# Side-chain substitutions in a minibinder for a Streptomyces STAS domain-containing protein

Our target is a STAS domain-containing protein from an unclassified Streptomyces.

Target sequence: MTLPPLNIYRHDRGTRALITLAGDIGPATAPLVRDALERCLHDGIVTIDVDLTALGHCDGTGTDVFVDASQHATAAHASLRLHHPSPQTARLLAHTGSAPLLLGPPSAPVPPSLLHDLHTAAPPPSPQ

Starting binder sequence: SEKLRKFFAFLENNKKVLGKLYPILKEVFSKGGRVSQEKKQELLDEIEKRVPKLSKSIIRNIIAALRMAFWYQSDDPIVQKIAKRLFEGANN

The predicted pose of the binder on its target:
Amino acid sequence: MTLPPLNIYRHDRGTRALITLAGDIGPATAPLVRDALERCLHDGIVTIDVDLTALGHCDGTGTDVFVDASQHATAAHASLRLHHPSPQTARLLAHTGSAPLLLGPPSAPVPPSLLHDLHTAAPPPSPQ
Amino acid sequence: SEKLRKFFAFLENNKKVLGKLYPILKEVFSKGGRVSQEKKQELLDEIEKRVPKLSKSIIRNIIAALRMAFWYQSDDPIVQKIAKRLFEGANN
């Protein structure tokens, strides 16, 4: 039985949402991520945190989704922040104009261990 | 909440391959990660047995779910070991 190429999980706490991604983002799956992030804004979420620890491959269609969602969040007076990108994903994001907003202050590349990433992720900041 | 239904469906669809990991994951996730240290150790022990036999896709889904369940417990040493073992399994 083949699992879908991307699963998107969402957990809300008040007006904050944590999104986690399992799989790859490319042209076929990028619309699913876009829809999930836009739905957060439609639902009144004002702080969206996306955990990229379980994300595998991500291409330019994926980074475009995050850039677009960041712009839409800002227009809605909400924030979108990405956590724990792989070194490859971080490099792609760095070539966008939205990297400082998406990642916040310069962050280290994804460390060799998930342990370092876990302790920097909680709780999400409230940039409102 | 309704938004957690995807992970429970994932557990049901993969129940056989998960074996003893299935009821442990179901309990941990249904309690939002607020489980005893003994339950966390039980989870770690079963992960160590099962991860070599699980596909990378399944391991990534477990990582994604446990990142949600343990989001605010990043300082817990057992949680850290769980994350390390899963990440190694997903990338090796």

All the structures and outcomes we discuss are computed predictions, and none has been measured in an experiment.

## Trp71Phe/Tyr72Glu/Lys84Tyr

We begin with Trp71Phe/Tyr72Glu/Lys84Tyr, which ranks far lower than the starting design. In the starting binder, loop residue Trp71 rests against target Leu18 and Asp51, and Tyr72 lies against target Arg13. Lys84, in helix 5, has no stable contact. The candidate cannot be placed reliably on the target, and we cannot tell which substitution is responsible.

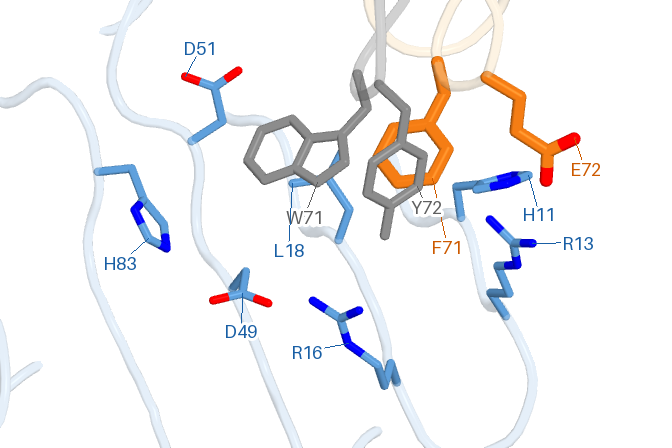
Trp71Phe/Tyr72Glu near target Arg13, Leu18 and Asp51, with old side chains in gray, new ones in orange and target residues in blue. Only one of the repeated predictions is pictured each time, with dashes for its possible hydrogen bonds; the discussion ignores those that don't recur across predictions.

## Ile63Trp/Ala64Thr/Ala65His

Ile63Trp/Ala64Thr/Ala65His is strongly disfavored by the calculation. These positions are in binder helix 4, where Ile63 meets target Thr53 and Ala54. Ala64 sits against target Tyr9 and hydrogen-bonds through its backbone to Thr20, while Ala65 has no lasting partner. Every replacement is larger and no dependable binding mode emerges, so crowding is a reasonable guess.

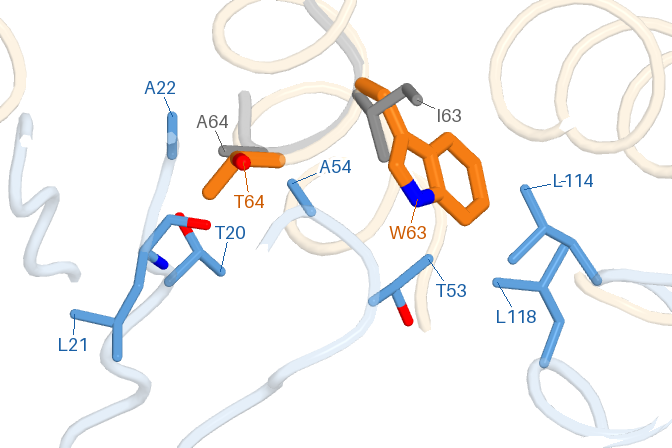
Ile63Trp/Ala64Thr overlaid on the earlier pose, near target Thr20, Ala22, Thr53 and Ala54.

## Lys3Ser

Lys3Ser gives a far better predicted binder. In helix 1, Lys3 forms a salt bridge with target Asp12, but it also presses its positive charge close to target Arg10. With serine, the binder repositions, and residue 3 touches target Tyr9 and hydrogen-bonds to the backbone of Arg10. Relief of repulsion and the new bond probably outweigh the lost salt bridge. This candidate becomes the running best.

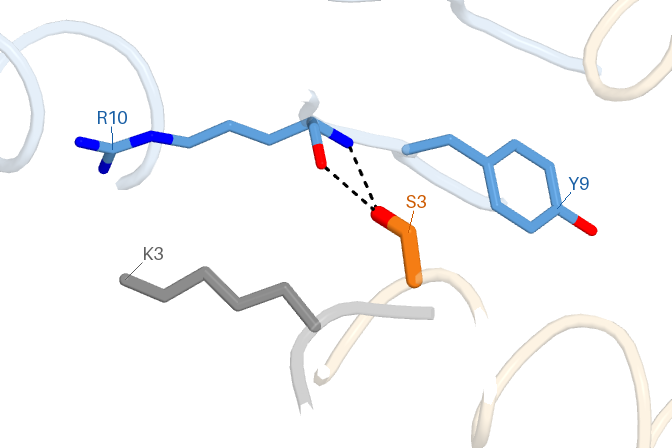
Lys3Ser beside target Tyr9 and Arg10, with the old binder overlaid on the new pose.

## Met68Ile

Met68Ile is predicted to be beneficial. From helix 4, both side chains reach the same target strand residues: Tyr9, Arg10, His11, Leu18 and Thr20. The binder shifts, and its Trp71 loses contact with target Asp51. The contacts alone don't explain the gain, though the branched, less flexible isoleucine may fill this patch at a lower cost in mobility. We carry Ile68 forward.

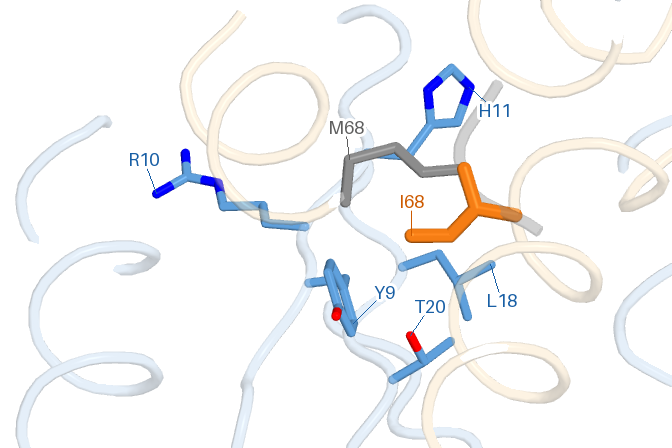
Met68Ile among target Tyr9, Arg10, His11, Leu18 and Thr20.

## Phe7Met/Ala65Gln/Tyr72Asp

Phe7Met/Ala65Gln/Tyr72Asp ranks higher than the running best and takes its place. Met7, in helix 1, keeps phenylalanine's contact with target Tyr9. Gln65, in helix 4, now reaches that same tyrosine, lying against it and forming a hydrogen bond.

Notice that contacts are also lost. Tyr72 hydrogen-bonds to target Arg13 and touches Leu118, whereas Asp72 has no regular partner, and as the pose adjusts, binder Arg60 leaves target Ala22. This comparison alone cannot divide the credit among the substitutions.

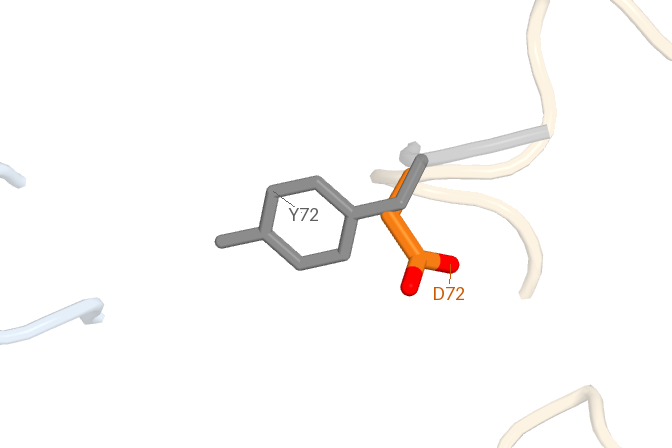
Tyr72Asp, with the old binder overlaid on the new pose and no target residue near enough to draw.

## Ile58Glu/Val79Tyr/Phe87Ser

Ile58Glu/Val79Tyr/Phe87Ser is predicted to be neutral. Position 58, in helix 4, only grazes target Leu3 with either side chain, and position 79, in helix 5, has no settled contact. Shrinking Phe87 to serine removes most of its contact with target Thr53, and binder Arg60 loses its hydrogen bond to the backbone of target Leu55. These contacts seem dispensable in this combination. The running best stays as it is.

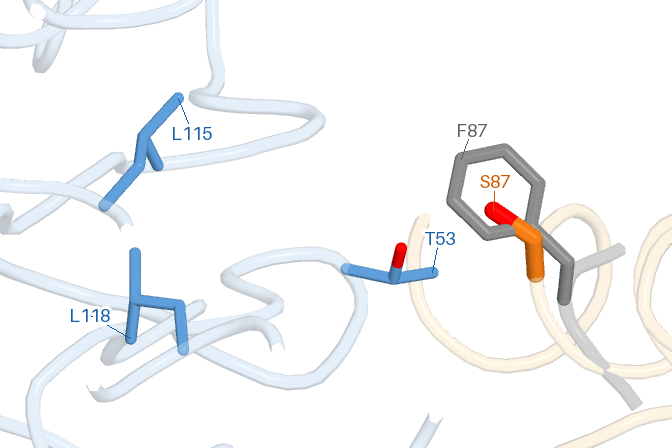
Phe87Ser near target Thr53, Leu115 and Leu118.

## Trp71Asp

Trp71Asp makes a poorer predicted binder. In the running best, this loop tryptophan lies against target His11 and Arg13 and hydrogen-bonds to His11. Aspartate still touches His11 and gains a salt bridge with target Arg16, but it gives up the hydrogen bond and the Arg13 contact. The charge pair apparently cannot replace what the broad indole ring provides.

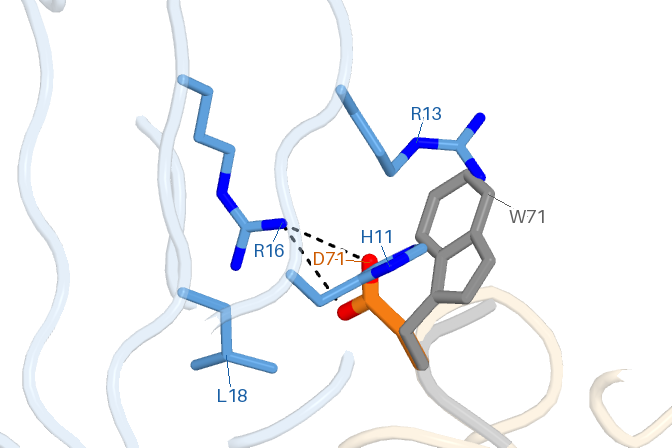
Trp71Asp with target His11, Arg13, Arg16 and Leu18.

## Ala64Tyr

Ala64Tyr ranks far lower than the running best. Recall that Ala64 touches target Tyr9 while its backbone bonds to Thr20, so helix 4 comes very close to the target's strands here. With tyrosine, no reliable complex is predicted. We infer that a space suited to a methyl group cannot take an aromatic ring.

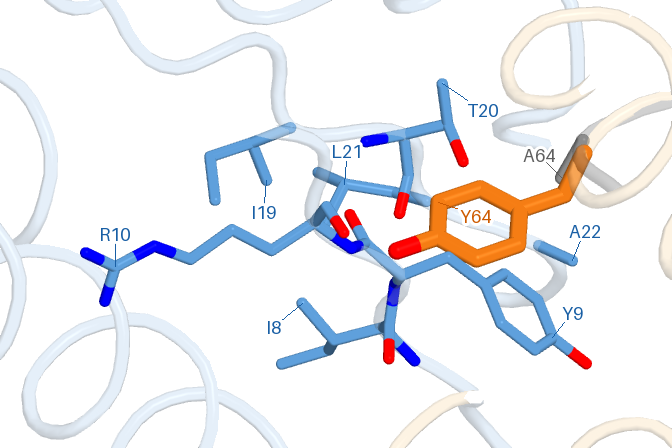
Ala64Tyr overlaid on the earlier pose, near target Tyr9, Thr20 and Ala22.

## Asp45Glu

Asp45Glu leaves the ranking about the same. This helix 3 position has no persistent target contact before or after. The substitution keeps the negative charge and adds only a methylene group, which presumably leaves the interface undisturbed. We keep aspartate.

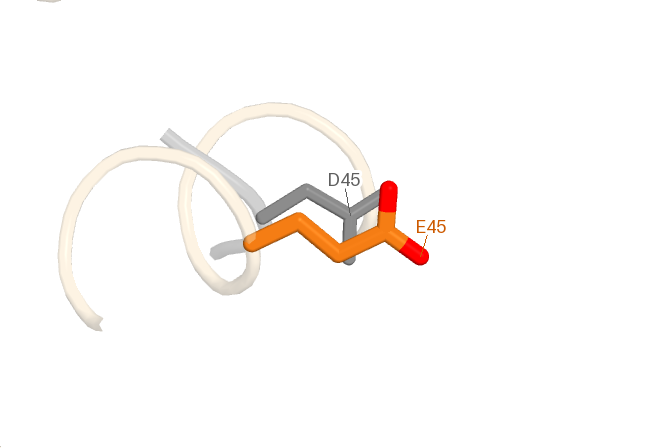
Asp45Glu, with no target residue close enough to show.

## Gln80Met

Gln80Met is also predicted to be neutral, and we leave it behind. In helix 5, neither the polar amide nor the more hydrophobic methionine engages the target consistently. The added hydrophobicity seems to find no surface to work against.

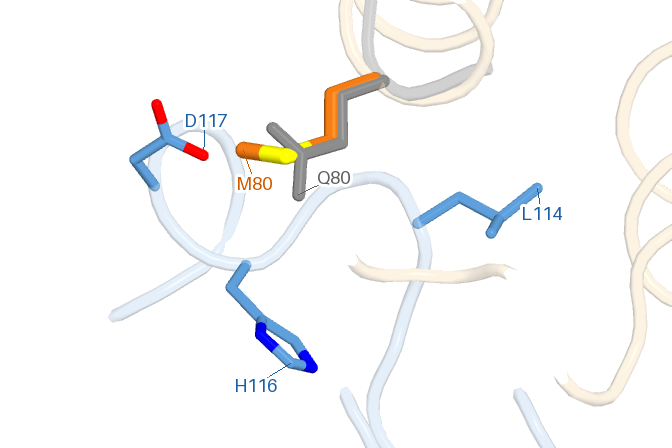
Gln80Met with target Leu114, His116 and Asp117.

## Asn61Val/Ala64Met/Ser74Asn

The calculation strongly disfavors Asn61Val/Ala64Met/Ser74Asn. In helix 4, Asn61 hydrogen-bonds to target Asn7 and Tyr9 and touches Ala22, while loop residue Ser74 only brushes target Ser113 and His116. Valine's side chain cannot make those bonds, and methionine adds bulk at the close approach of position 64. Either could explain why the candidate has no trustworthy pose.

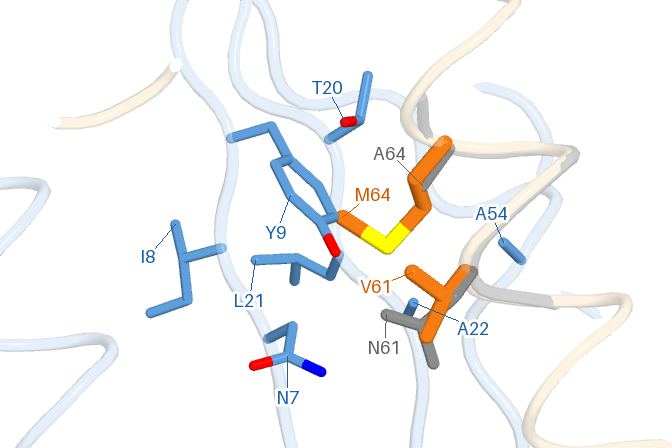
Asn61Val/Ala64Met overlaid on the earlier pose, near target Asn7, Tyr9, Thr20 and Ala22.

## Arg60Met/Asn61Trp/Gln65Trp

Arg60Met/Asn61Trp/Gln65Trp is a far poorer predicted binder. It replaces the helix 4 residues that hydrogen-bond to target Asn7, Tyr9 and the Leu55 backbone with largely hydrophobic ones. Lost polar pairing and the bulk of the tryptophans are both plausible causes, but the candidate's placement is too uncertain for us to inspect new contacts.

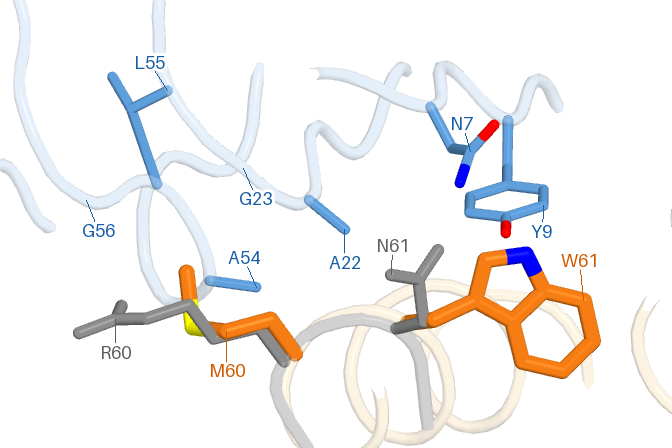
Arg60Met/Asn61Trp overlaid on the earlier pose, near target Asn7, Tyr9, Ala54 and Leu55.

## Trp71Tyr

Trp71Tyr is predicted to be strongly deleterious. The loop keeps an aromatic ring, yet tyrosine leaves target His11 and Arg13 to touch Leu18 and hydrogen-bond to Asp51. The binder moves, and its Phe10 loses contact with target Leu3. So a substitution that looks conservative can alter the modelled interface well beyond its own site.

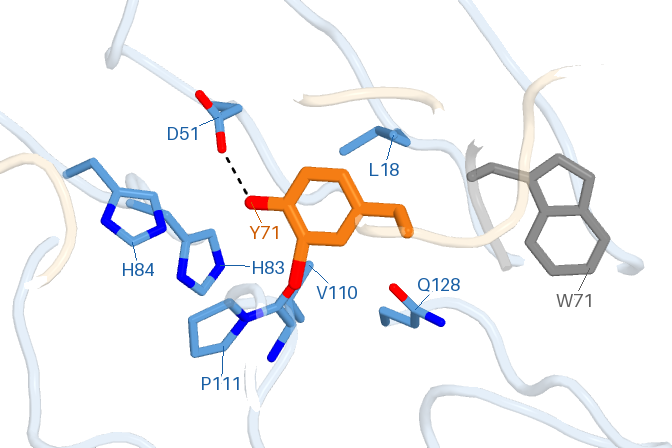
Trp71Tyr with target Leu18, Asp51, His83 and His84.

## Ile58Trp

Ile58Trp ranks about level with the running best. Isoleucine hardly reaches target Leu3, whereas tryptophan extends from helix 4 to lie against Met1 and Leu3. Meanwhile, binder Arg60 loses its bond to the target Leu55 backbone. The changes may cancel, or contact with a potentially mobile chain end may be worth little. We keep Ile58.

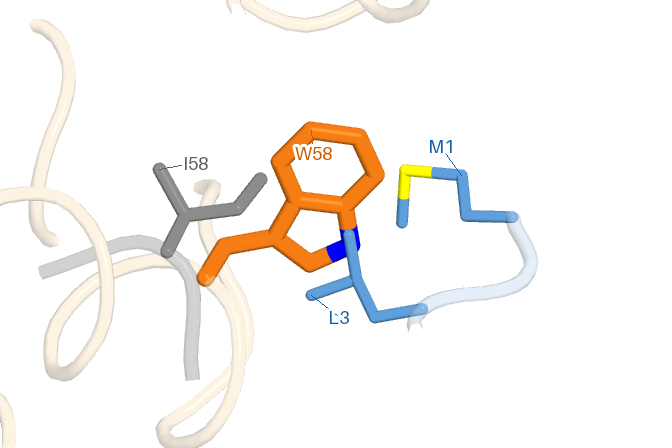
Ile58Trp beside target Met1 and Leu3.

## Trp71Gln

With Trp71Gln, the design ranks far lower. Glutamine can donate a hydrogen bond, as tryptophan can, but it lacks the broad ring that lies against target His11 and Arg13, and no convincing pose is found. Together with aspartate and tyrosine, this suggests that the site depends on the indole's particular combination of shape and hydrogen bonding.

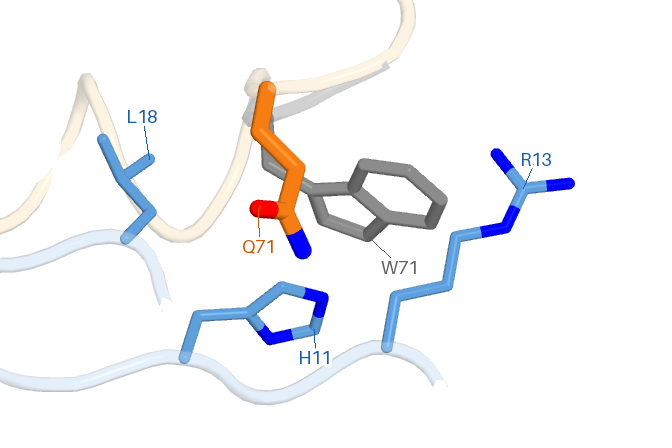
Trp71Gln overlaid on the earlier pose, near target His11, Arg13 and Leu18.

## Met7Phe

Met7Phe, which restores the starting residue in helix 1, is disfavored by the calculation. Both side chains touch target Tyr9, so the differences lie elsewhere. Binder Gln65 loses its hydrogen bond to Tyr9, and binder Phe10 and Ile68 lose target Leu3 and Arg10, respectively. New contacts from binder Arg60 to target Ala22 and from Trp71 to target Pro111 apparently don't compensate. Flexible methionine may let its neighbors settle better around Tyr9.

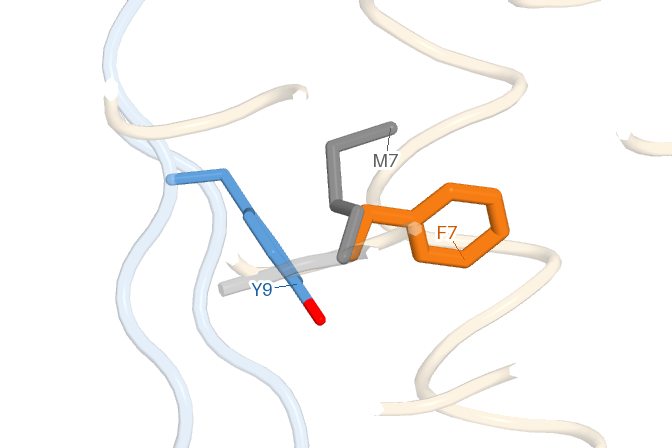
Met7Phe against target Tyr9.

## Arg60Leu/Ile68Val/Trp71Tyr

Arg60Leu/Ile68Val/Trp71Tyr is a poorer predicted binder. Leu60 still touches target Ala54 but has no side-chain donor for the Leu55 backbone. The smaller Val68 keeps target Tyr9 and His11 while losing Arg10, Leu18 and Thr20. Tyr71 lies against target His11, Arg13 and Leu18 without tryptophan's hydrogen bond. Any of these losses could matter. The drop is milder than for Trp71Tyr alone, a reminder that effects need not add up.

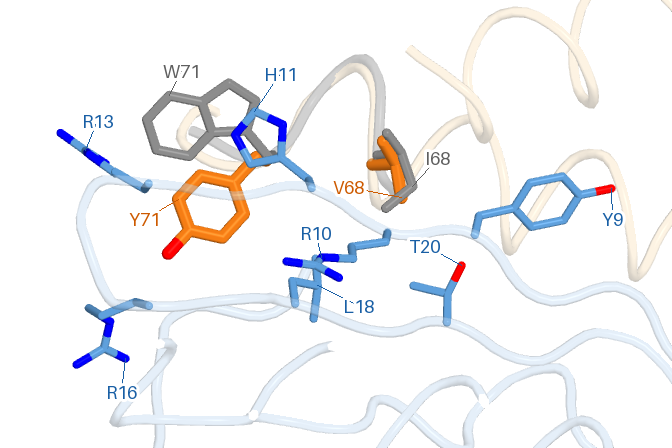
Ile68Val/Trp71Tyr near target Tyr9, His11, Arg13, Leu18 and Thr20.

## Leu66Tyr

Leu66Tyr is predicted to be deleterious. Neither residue at this helix 4 position holds a contact with the target. Yet neighboring Gln65 comes away from target Tyr9 and Ile68 loses target Arg10, while Arg60 gains target Ala22. The effect is probably indirect, with the larger ring changing how the helix sits within the binder.

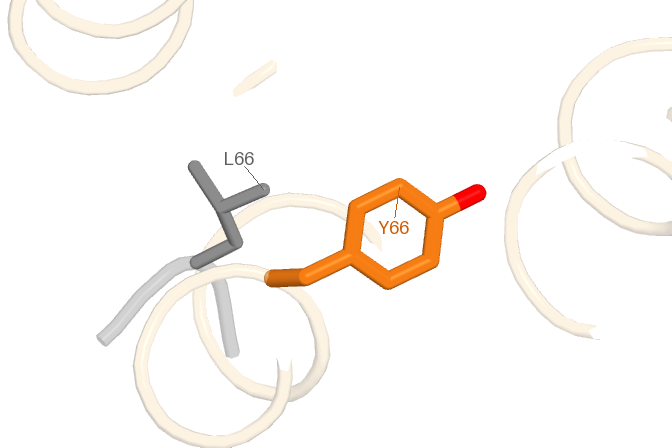
Leu66Tyr, with no target residue within drawing distance.

## Ser57Asp

Ser57Asp makes essentially no difference to the ranking. In helix 4, both residues merely skim target Leu3, and the new charge finds no partner. Binder Arg60 again loses its bond to the target Leu55 backbone without an evident penalty. The running best is unchanged.

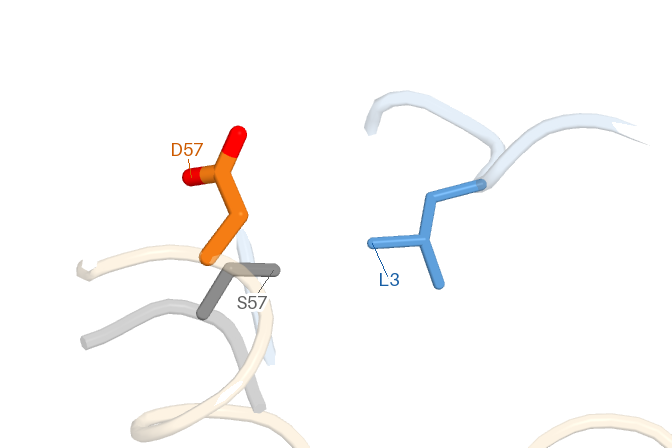
Ser57Asp near target Leu3.

## Lys3Ser/Phe7Met/Ala65Gln/Met68Ile/Tyr72Asp

The best design overall carries Lys3Ser/Phe7Met/Ala65Gln/Met68Ile/Tyr72Asp. It ranks far higher than the start, and its interface is predicted with confidence.

Final binder sequence: SESLRKMFAFLENNKKVLGKLYPILKEVFSKGGRVSQEKKQELLDEIEKRVPKLSKSIIRNIIAQLRIAFWDQSDDPIVQKIAKRLFEGANN

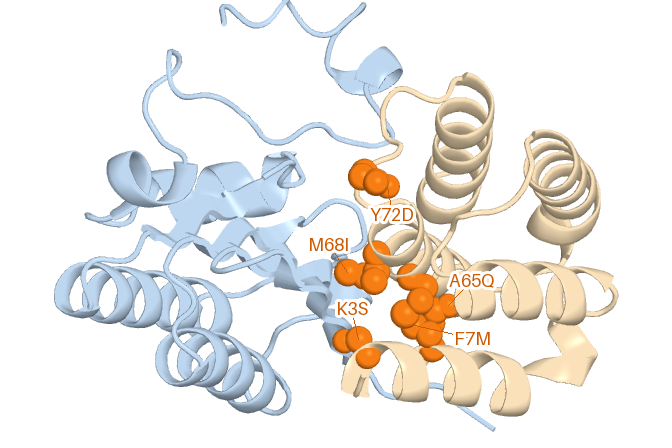
The whole final complex, with the target in pale blue, the binder in pale orange and side chains that differ from the start as orange spheres.

So what does this target want from a binder? The predictions favor helices 1 and 4 gathered around target Tyr9 and the nearby strand surface. In helix 1, they prefer small, uncharged serine to lysine at position 3, beside target Arg10, and flexible methionine to phenylalanine at position 7.

In helix 4, they favor a tiny alanine at 64 and a branched, hydrophobic isoleucine at 68. The best design also has amides at 61 and 65 that hydrogen-bond to target Tyr9, though neither position is varied alone, and an untested Arg67 that forms a salt bridge with target Asp51. In the following loop, tryptophan at 71, against target His11 and Arg13, outranks every replacement tried.

The predictions argue against a positive charge at binder position 3, extra bulk at 64, replacing Trp71, and tyrosine at 66, even though that position has no stable target contact. They are largely indifferent to the substitutions tried at 45, 57, 58 and 80.